Client: One arginine on a target helix meets both chains of my starting antibody Fv. The target is a DUF2384 domain-containing protein from Sphingomonas.

Target sequence: MAPATGKPMAGKRFSRFKPAMPREEAARQGVIAGAAWSVFQDRDAVMAFLNTHRDDLGGRPLDIAIASDDGLRTVRDVLATLPV

Starting design: VH: EVQLQESGPSLVKPSQTLSLTCSVTGDSITSESWSWIRKFPGNKLEYMGYISRNGGATYHPSLKSRISITRDTSKNQYYLQLNSVTTEDTATYYCARGNGDYWGQGTSVTVSS VL: DIVLTQSPATLSVTPGDSVSLSCRASQSVIYVLHWYQQKSHESPRLLIKYDDIRVSGIPSRFSGSGSGTDFTLSINSVETEDFGMYFCQQDWSPPVTFGGGTKLEIK

Predicted starting complex, target first:
Amino acid sequence: MAPATGKPMAGKRFSRFKPAMPREEAARQGVIAGAAWSVFQDRDAVMAFLNTHRDDLGGRPLDIAIASDDGLRTVRDVLATLPV
Amino acid sequence: EVQLQESGPSLVKPSQTLSLTCSVTGDSITSESWSWIRKFPGNKLEYMGYISRNGGATYHPSLKSRISITRDTSKNQYYLQLNSVTTEDTATYYCARGNGDYWGQGTSVTVSS
Amino acid sequence: DIVLTQSPATLSVTPGDSVSLSCRASQSVIYVLHWYQQKSHESPRLLIKYDDIRVSGIPSRFSGSGSGTDFTLSINSVETEDFGMYFCQQDWSPPVTFGGGTKLEIK
Repeated sequence: MAPATGKPMAGKRFSRFKPAMPREEAARQGVIAGAAWSVFQDRDAVMAFLNTHRDDLGGRPLDIAIASDDGLRTVRDVLATLPV
Repeated sequence: EVQLQESGPSLVKPSQTLSLTCSVTGDSITSESWSWIRKFPGNKLEYMGYISRNGGATYHPSLKSRISITRDTSKNQYYLQLNSVTTEDTATYYCARGNGDYWGQGTSVTVSS
Repeated sequence: DIVLTQSPATLSVTPGDSVSLSCRASQSVIYVLHWYQQKSHESPRLLIKYDDIRVSGIPSRFSGSGSGTDFTLSINSVETEDFGMYFCQQDWSPPVTFGGGTKLEIK
């Protein structure tokens, strides 16, 4: 599901037994999900892209994008090169 | 601690090429992306482009025909080349890491005959 | 290009005042709106990234809010070191663009 408007950590989900995702990682997840949505306009295509290992990234696009600001930029650059 | 320092000429004649160097210490230039940003008289900022971890560069469309951003990984430096400058390229030029968490001090460049 | 319009262009305040600086985008910006401060003779400093995440080391009096096309930088109880220029930046849609800035100055 692509976010309509976005804040990191959308919704207020708190659990005493599970640490919340770091705010920066949540923000990057929102960014890459939105960017993928803007390219594919299709939920299944977005999920396939984000979760399929790519040799040029050295991992799943989602994992690379949330791990660092540079990872996010790299995955966004890959998205910009894809045929639609 | 990451540090960036710009170097290059402070005066360039119209139609010449502006060449700047950003020297980076405290981080490897292959582990992040690195950008050039300039500030015009009147406090207007322009994001000129960046070089990514893998060495590919992305440029502002208005500059694409005359800009080049490259690097030398053995020197831990990256470079700006801006061809065919005019007086409208007079600005303070900054190098910056990634999302702008580290900036150089800036170098003032005047384009004048 | 996404045009970012910052208002007001100049904001004159007394230390201790609380202020809000506006950044309005010509198109939706999703998650990637950043705020910078630049004091005279200094390089820009990143204050807020991803709309509302304060960068480590930035005082808690700075906060970001908003989404879509309407974004705000708030400074609670302005201090004398806060005077200078403030810029918003979007990295949602190429090319990366900056707003025209708001000058925060002493009244």

Consultant: That is R73, flanked by acidic D69, D70 and D77. H: and L: mark the antibody's heavy and light chains, numbered sequentially, and unprefixed residues are the target's. Every structure and effect here is a model's prediction, plausible but unverified.

Client: What is the expected effect of H:Y50F on binding?

Consultant: It is expected to diminish binding. In CDR-H2, H:Y50 lies against R73 and hydrogen-bonds to D77. Phenylalanine keeps the ring without the hydroxyl, and the candidate has no reliable placement, suggesting that the bond matters.

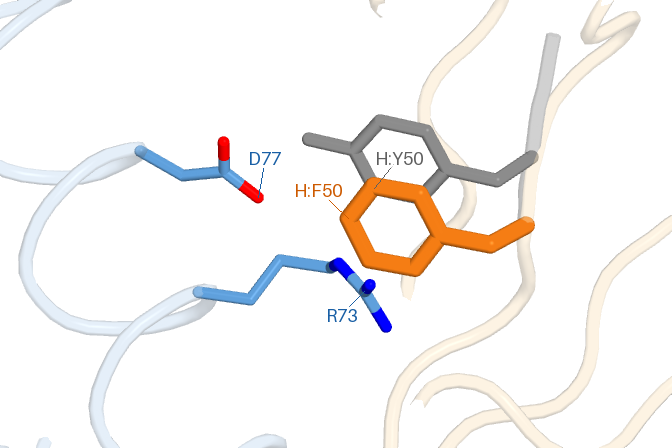
H:Y50F beside R73 and D77, with the old side chain gray, the new one orange and target residues blue. Only one of the repeated predictions is pictured each time, with dashes for its possible hydrogen bonds; a bond that most other predictions lack is treated as absent in the text.

Client: Would L:Y50E strengthen the grip?

Consultant: No, the predicted grip weakens. This CDR-L2 tyrosine touches A27, R28, V31, D69 and L72 and hydrogen-bonds to D69. The mutant's position is uncertain, but glutamate probably covers that surface poorly and repels D69.

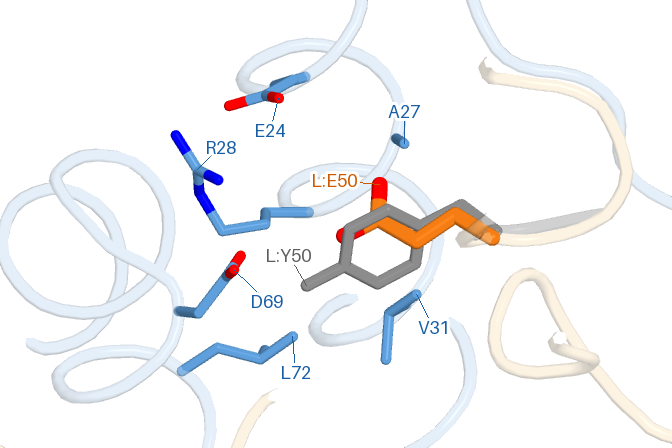
L:Y50E overlaid on the earlier pose, with E24, A27, R28, V31, D69 and L72.

Client: How does L:Y31F affect recognition?

Consultant: Predicted recognition suffers. L:Y31, in CDR-L1, rests on G30 and V31, and with phenylalanine the model cannot settle on a complex. Those contacts alone don't explain why the hydroxyl would matter.

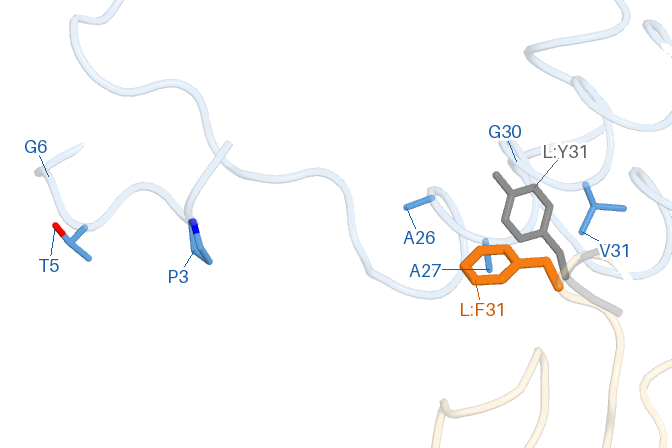
L:Y31F near P3, T5, G6, A26, A27, G30 and V31.

Client: What should I expect from L:D52S?

Consultant: Essentially no effect on predicted binding. The CDR-L2 aspartate forms a salt bridge and a backbone hydrogen bond with R23, which serine only grazes, while L:K49 now sits near the similarly charged R28. The bridge seems dispensable, and the starting design remains the current lead.

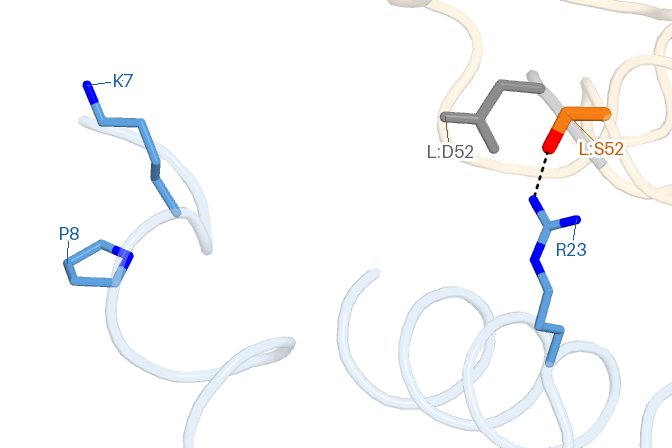
L:D52S with K7, P8 and R23.

Client: Would H:S33D together with H:N99K tighten the hold?

Consultant: No, the modelled hold loosens. H:S33 in CDR-H1 hydrogen-bonds to D70 and R73, and H:N99 in CDR-H3 to D69. The candidate cannot be placed dependably. Aspartate might repel D70, or lysine might fit badly, but their effects cannot be separated.

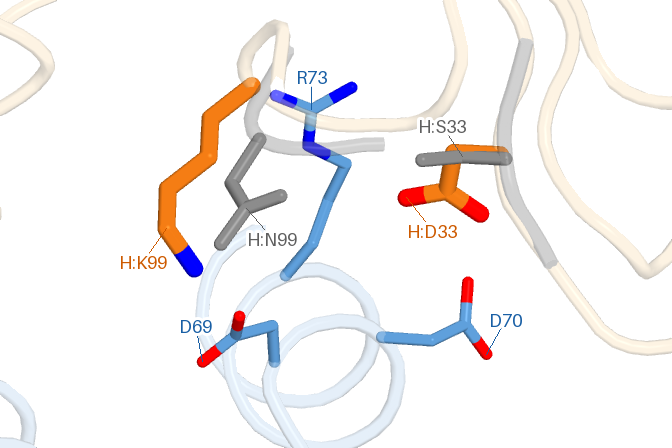
H:S33D and H:N99K overlaid on the earlier pose, with D69, D70 and R73.

Client: What does L:I53T do to recognition?

Consultant: It is predicted to suffer. This CDR-L2 isoleucine leans on R23 and E24, whose side chains have nonpolar stems. Smaller, more polar threonine may cover them less well, though its own contacts are unresolved.

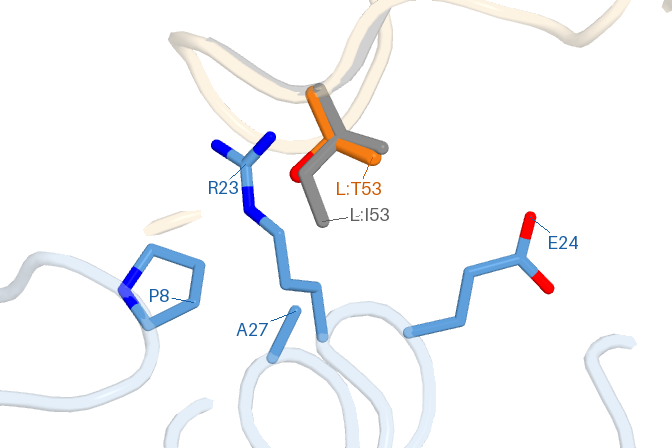
L:I53T overlaid on the earlier pose, with P8, R23, E24 and A27.

Client: And the expected effect of L:V32F?

Consultant: Binding is expected to diminish. L:V32 in CDR-L1 meets the target's V31, and the mutant yields no trustworthy arrangement. Both side chains are hydrophobic, so I suspect the ring is too large.

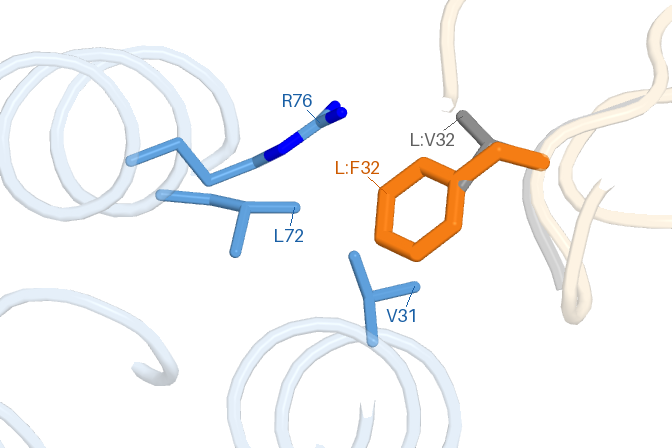
L:V32F overlaid on the earlier pose, with V31, L72 and R76.

Client: Does L:D52N strengthen the grip?

Consultant: No, predicted binding stays roughly where it is. Asparagine trades the salt bridge for a neutral hydrogen bond to R23. As with serine, the charge appears optional, and none of the mutations so far is kept.

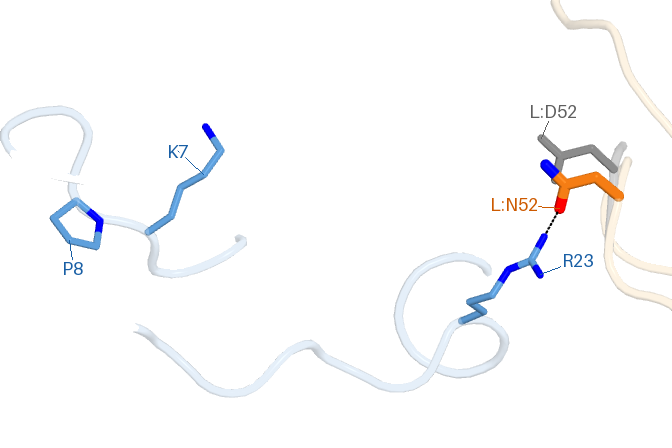
L:D52N with K7, P8 and R23.

Client: How do H:N99Y and L:P94R together affect recognition?

Consultant: Predicted recognition improves greatly, making this the current lead. H:Y99 retains asparagine's contact and hydrogen bond with D69. In CDR-L3, where proline has no lasting contact, L:R94 forms a salt bridge with D77, despite the positive R73 and R76 nearby. H:D101 also comes near the like-charged D69. The new bridge is an attractive explanation, but this candidate cannot apportion the credit.

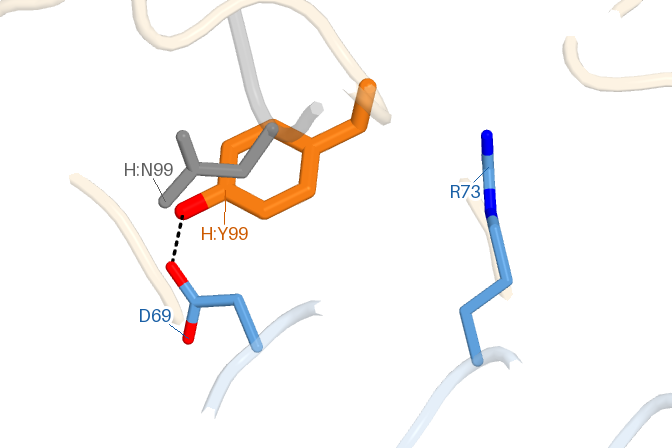
H:N99Y with D69 and R73.

Client: What is H:E32D expected to do?

Consultant: Diminish binding, according to the model, so it is dropped. This CDR-H1 glutamate already lies near the negative D70. Aspartate keeps the charge and comes into direct contact with D70, which may sharpen the repulsion.

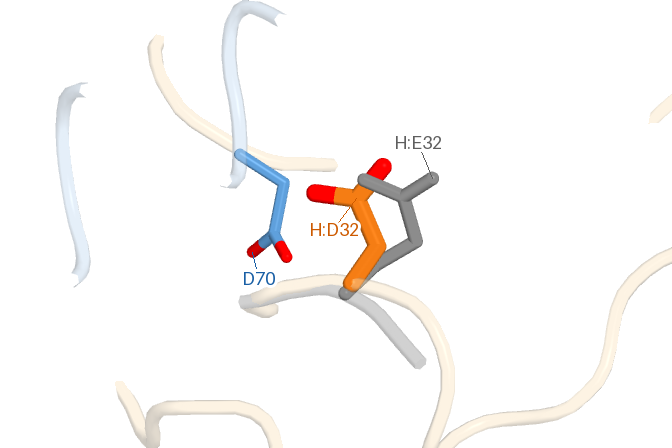
H:E32D beside D70, with the old binder overlaid on the new pose.

Client: Would L:I30Y strengthen the grip?

Consultant: Yes, it strengthens predicted binding and joins the current lead. The CDR-L1 isoleucine only brushes V31, whereas tyrosine reaches the target's N-terminal stretch, lying along T5 and G6 and hydrogen-bonding to the backbone of A4 and G6. L:Y31 gains K7 and P8 but loses G30. H:Y99 gives up its D69 hydrogen bond and meets R73, and H:D101 is no longer near D69. The longer reach plausibly helps, although much else shifts too.

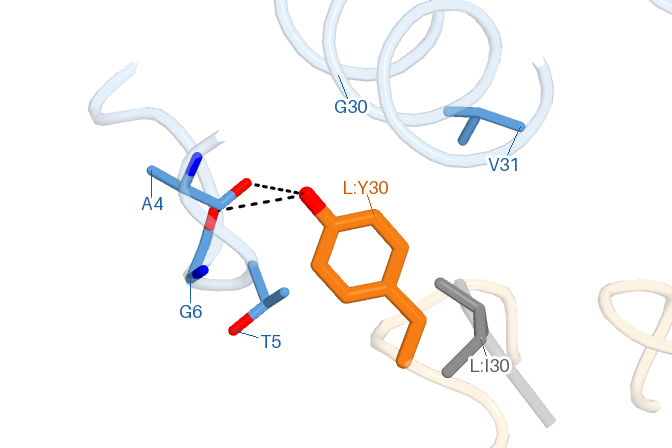
L:I30Y with A4, T5, G6, G30 and V31.

Client: How does recognition fare with H:Y99S?

Consultant: It improves in the prediction, giving a new current lead. Tyrosine lies against R73, while serine sits against D69. L:Y31 regains G30 and L:K49 touches E24, though H:G98 loses a backbone hydrogen bond to R73, and L:D51 and L:D52 lose close contact with K7. The ring is evidently unnecessary here, and a small residue may let its neighbours settle better.

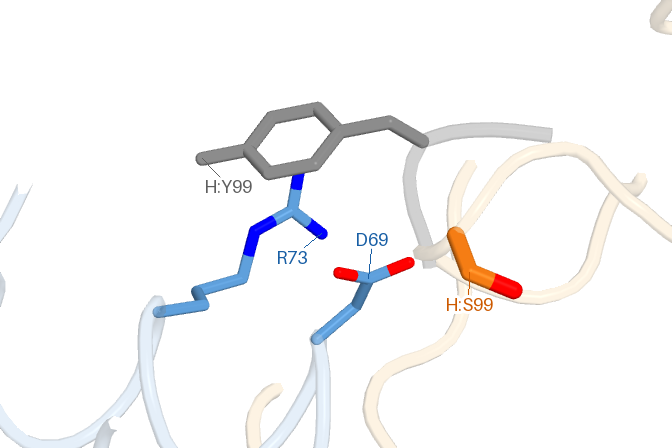
H:Y99S with D69 and R73.

Client: What effect do you expect from L:Y31K?

Consultant: Diminished binding is expected. In the current lead, L:Y31 spans K7, P8, A27, G30 and V31 and hydrogen-bonds to the backbone of A27 and V31. Lysine hardly reaches V31, and a new contact between H:R53 and D70 does not compensate. Taken with the phenylalanine result, this suggests that both ring and hydroxyl count.

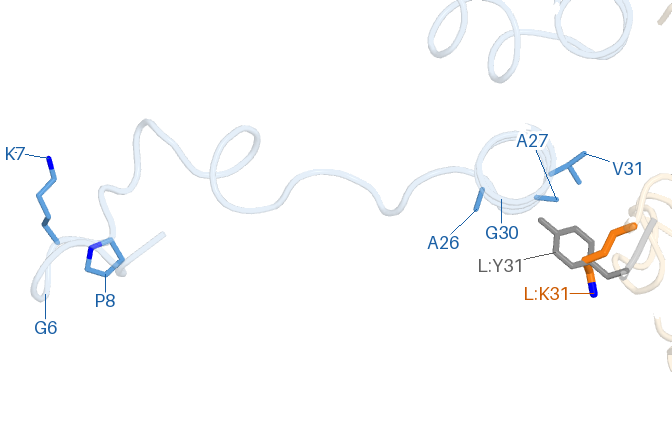
L:Y31K with G6, K7, P8, A26, A27, G30 and V31.

Client: Would L:R94W give a firmer grip?

Consultant: No, the computed grip weakens. Arginine's salt bridge with D77 disappears and tryptophan finds no stable partner, although L:D51 picks up K7. This supports a real contribution from the arginine, which stays.

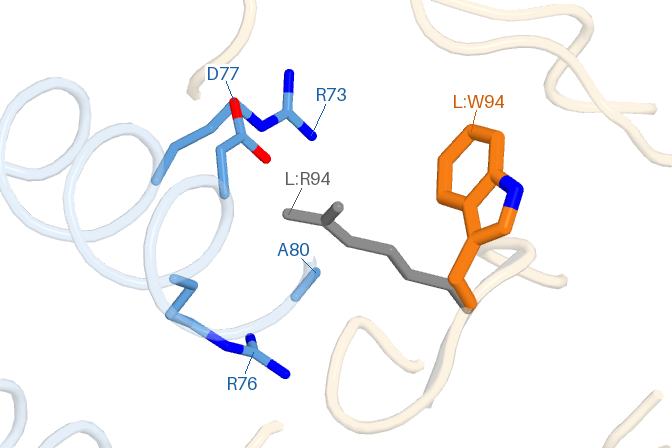
L:R94W with R73, R76, D77 and A80.

Client: What happens to recognition with H:E32S?

Consultant: Predicted recognition looks essentially the same, so the current lead stands. Serine removes the negative charge near D70 and scarcely touches it, while H:S33 gains a hydrogen bond to D70. Any repulsion from the glutamate therefore seems to cost little.

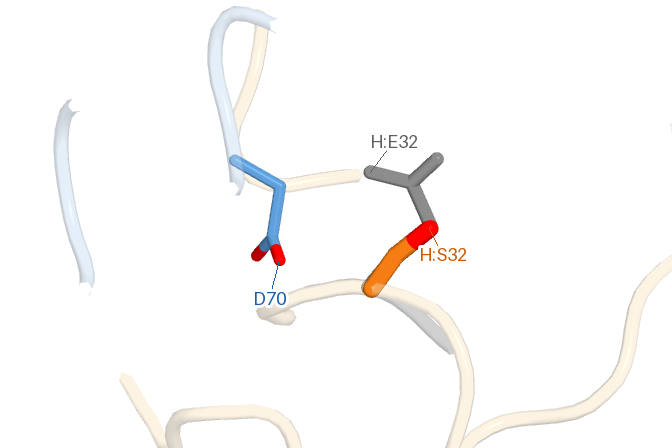
H:E32S beside D70.

Client: Which design is best overall?

Consultant: The one carrying H:N99S, L:I30Y and L:P94R. It is predicted to bind far better than the start, with a confidently modelled interface. The N-terminal contacts of L:Y30 do not persist in that model, so the reason for its benefit remains uncertain.

Final design: VH: EVQLQESGPSLVKPSQTLSLTCSVTGDSITSESWSWIRKFPGNKLEYMGYISRNGGATYHPSLKSRISITRDTSKNQYYLQLNSVTTEDTATYYCARGSGDYWGQGTSVTVSS VL: DIVLTQSPATLSVTPGDSVSLSCRASQSVYYVLHWYQQKSHESPRLLIKYDDIRVSGIPSRFSGSGSGTDFTLSINSVETEDFGMYFCQQDWSRPVTFGGGTKLEIK

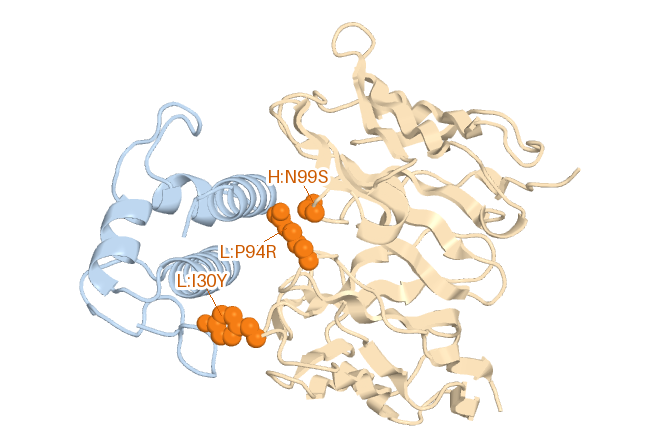
The final complex, with the target pale blue, the binder pale orange and side chains that differ from the start as orange spheres.

Client: So what does this target want from a binder?

Consultant: The predictions favor tyrosines at L:31 and L:50, covering the helix around A27 and V31 while offering hydrogen bonds, and at H:50, lying on R73 and bonding to D77. They also favor arginine at L:94 for D77, tyrosine at L:30, a small serine at H:99 beside D69, compact valine at L:32 and hydrophobic isoleucine at L:53.

H:S33, H:Y47 and H:R53 engage D70 or R73, L:K49 pairs with E24 and D69, and L:D91 and L:W92 bond to R76, but none is tested alone. L:52 tolerates serine or asparagine in the starting design, and H:32 tolerates serine.

The predictions argue against removing the hydroxyl at H:50 or L:31, putting glutamate at L:50 or lysine at L:31, placing large rings at L:32 or L:94, and pressing an aspartate from H:32 against D70.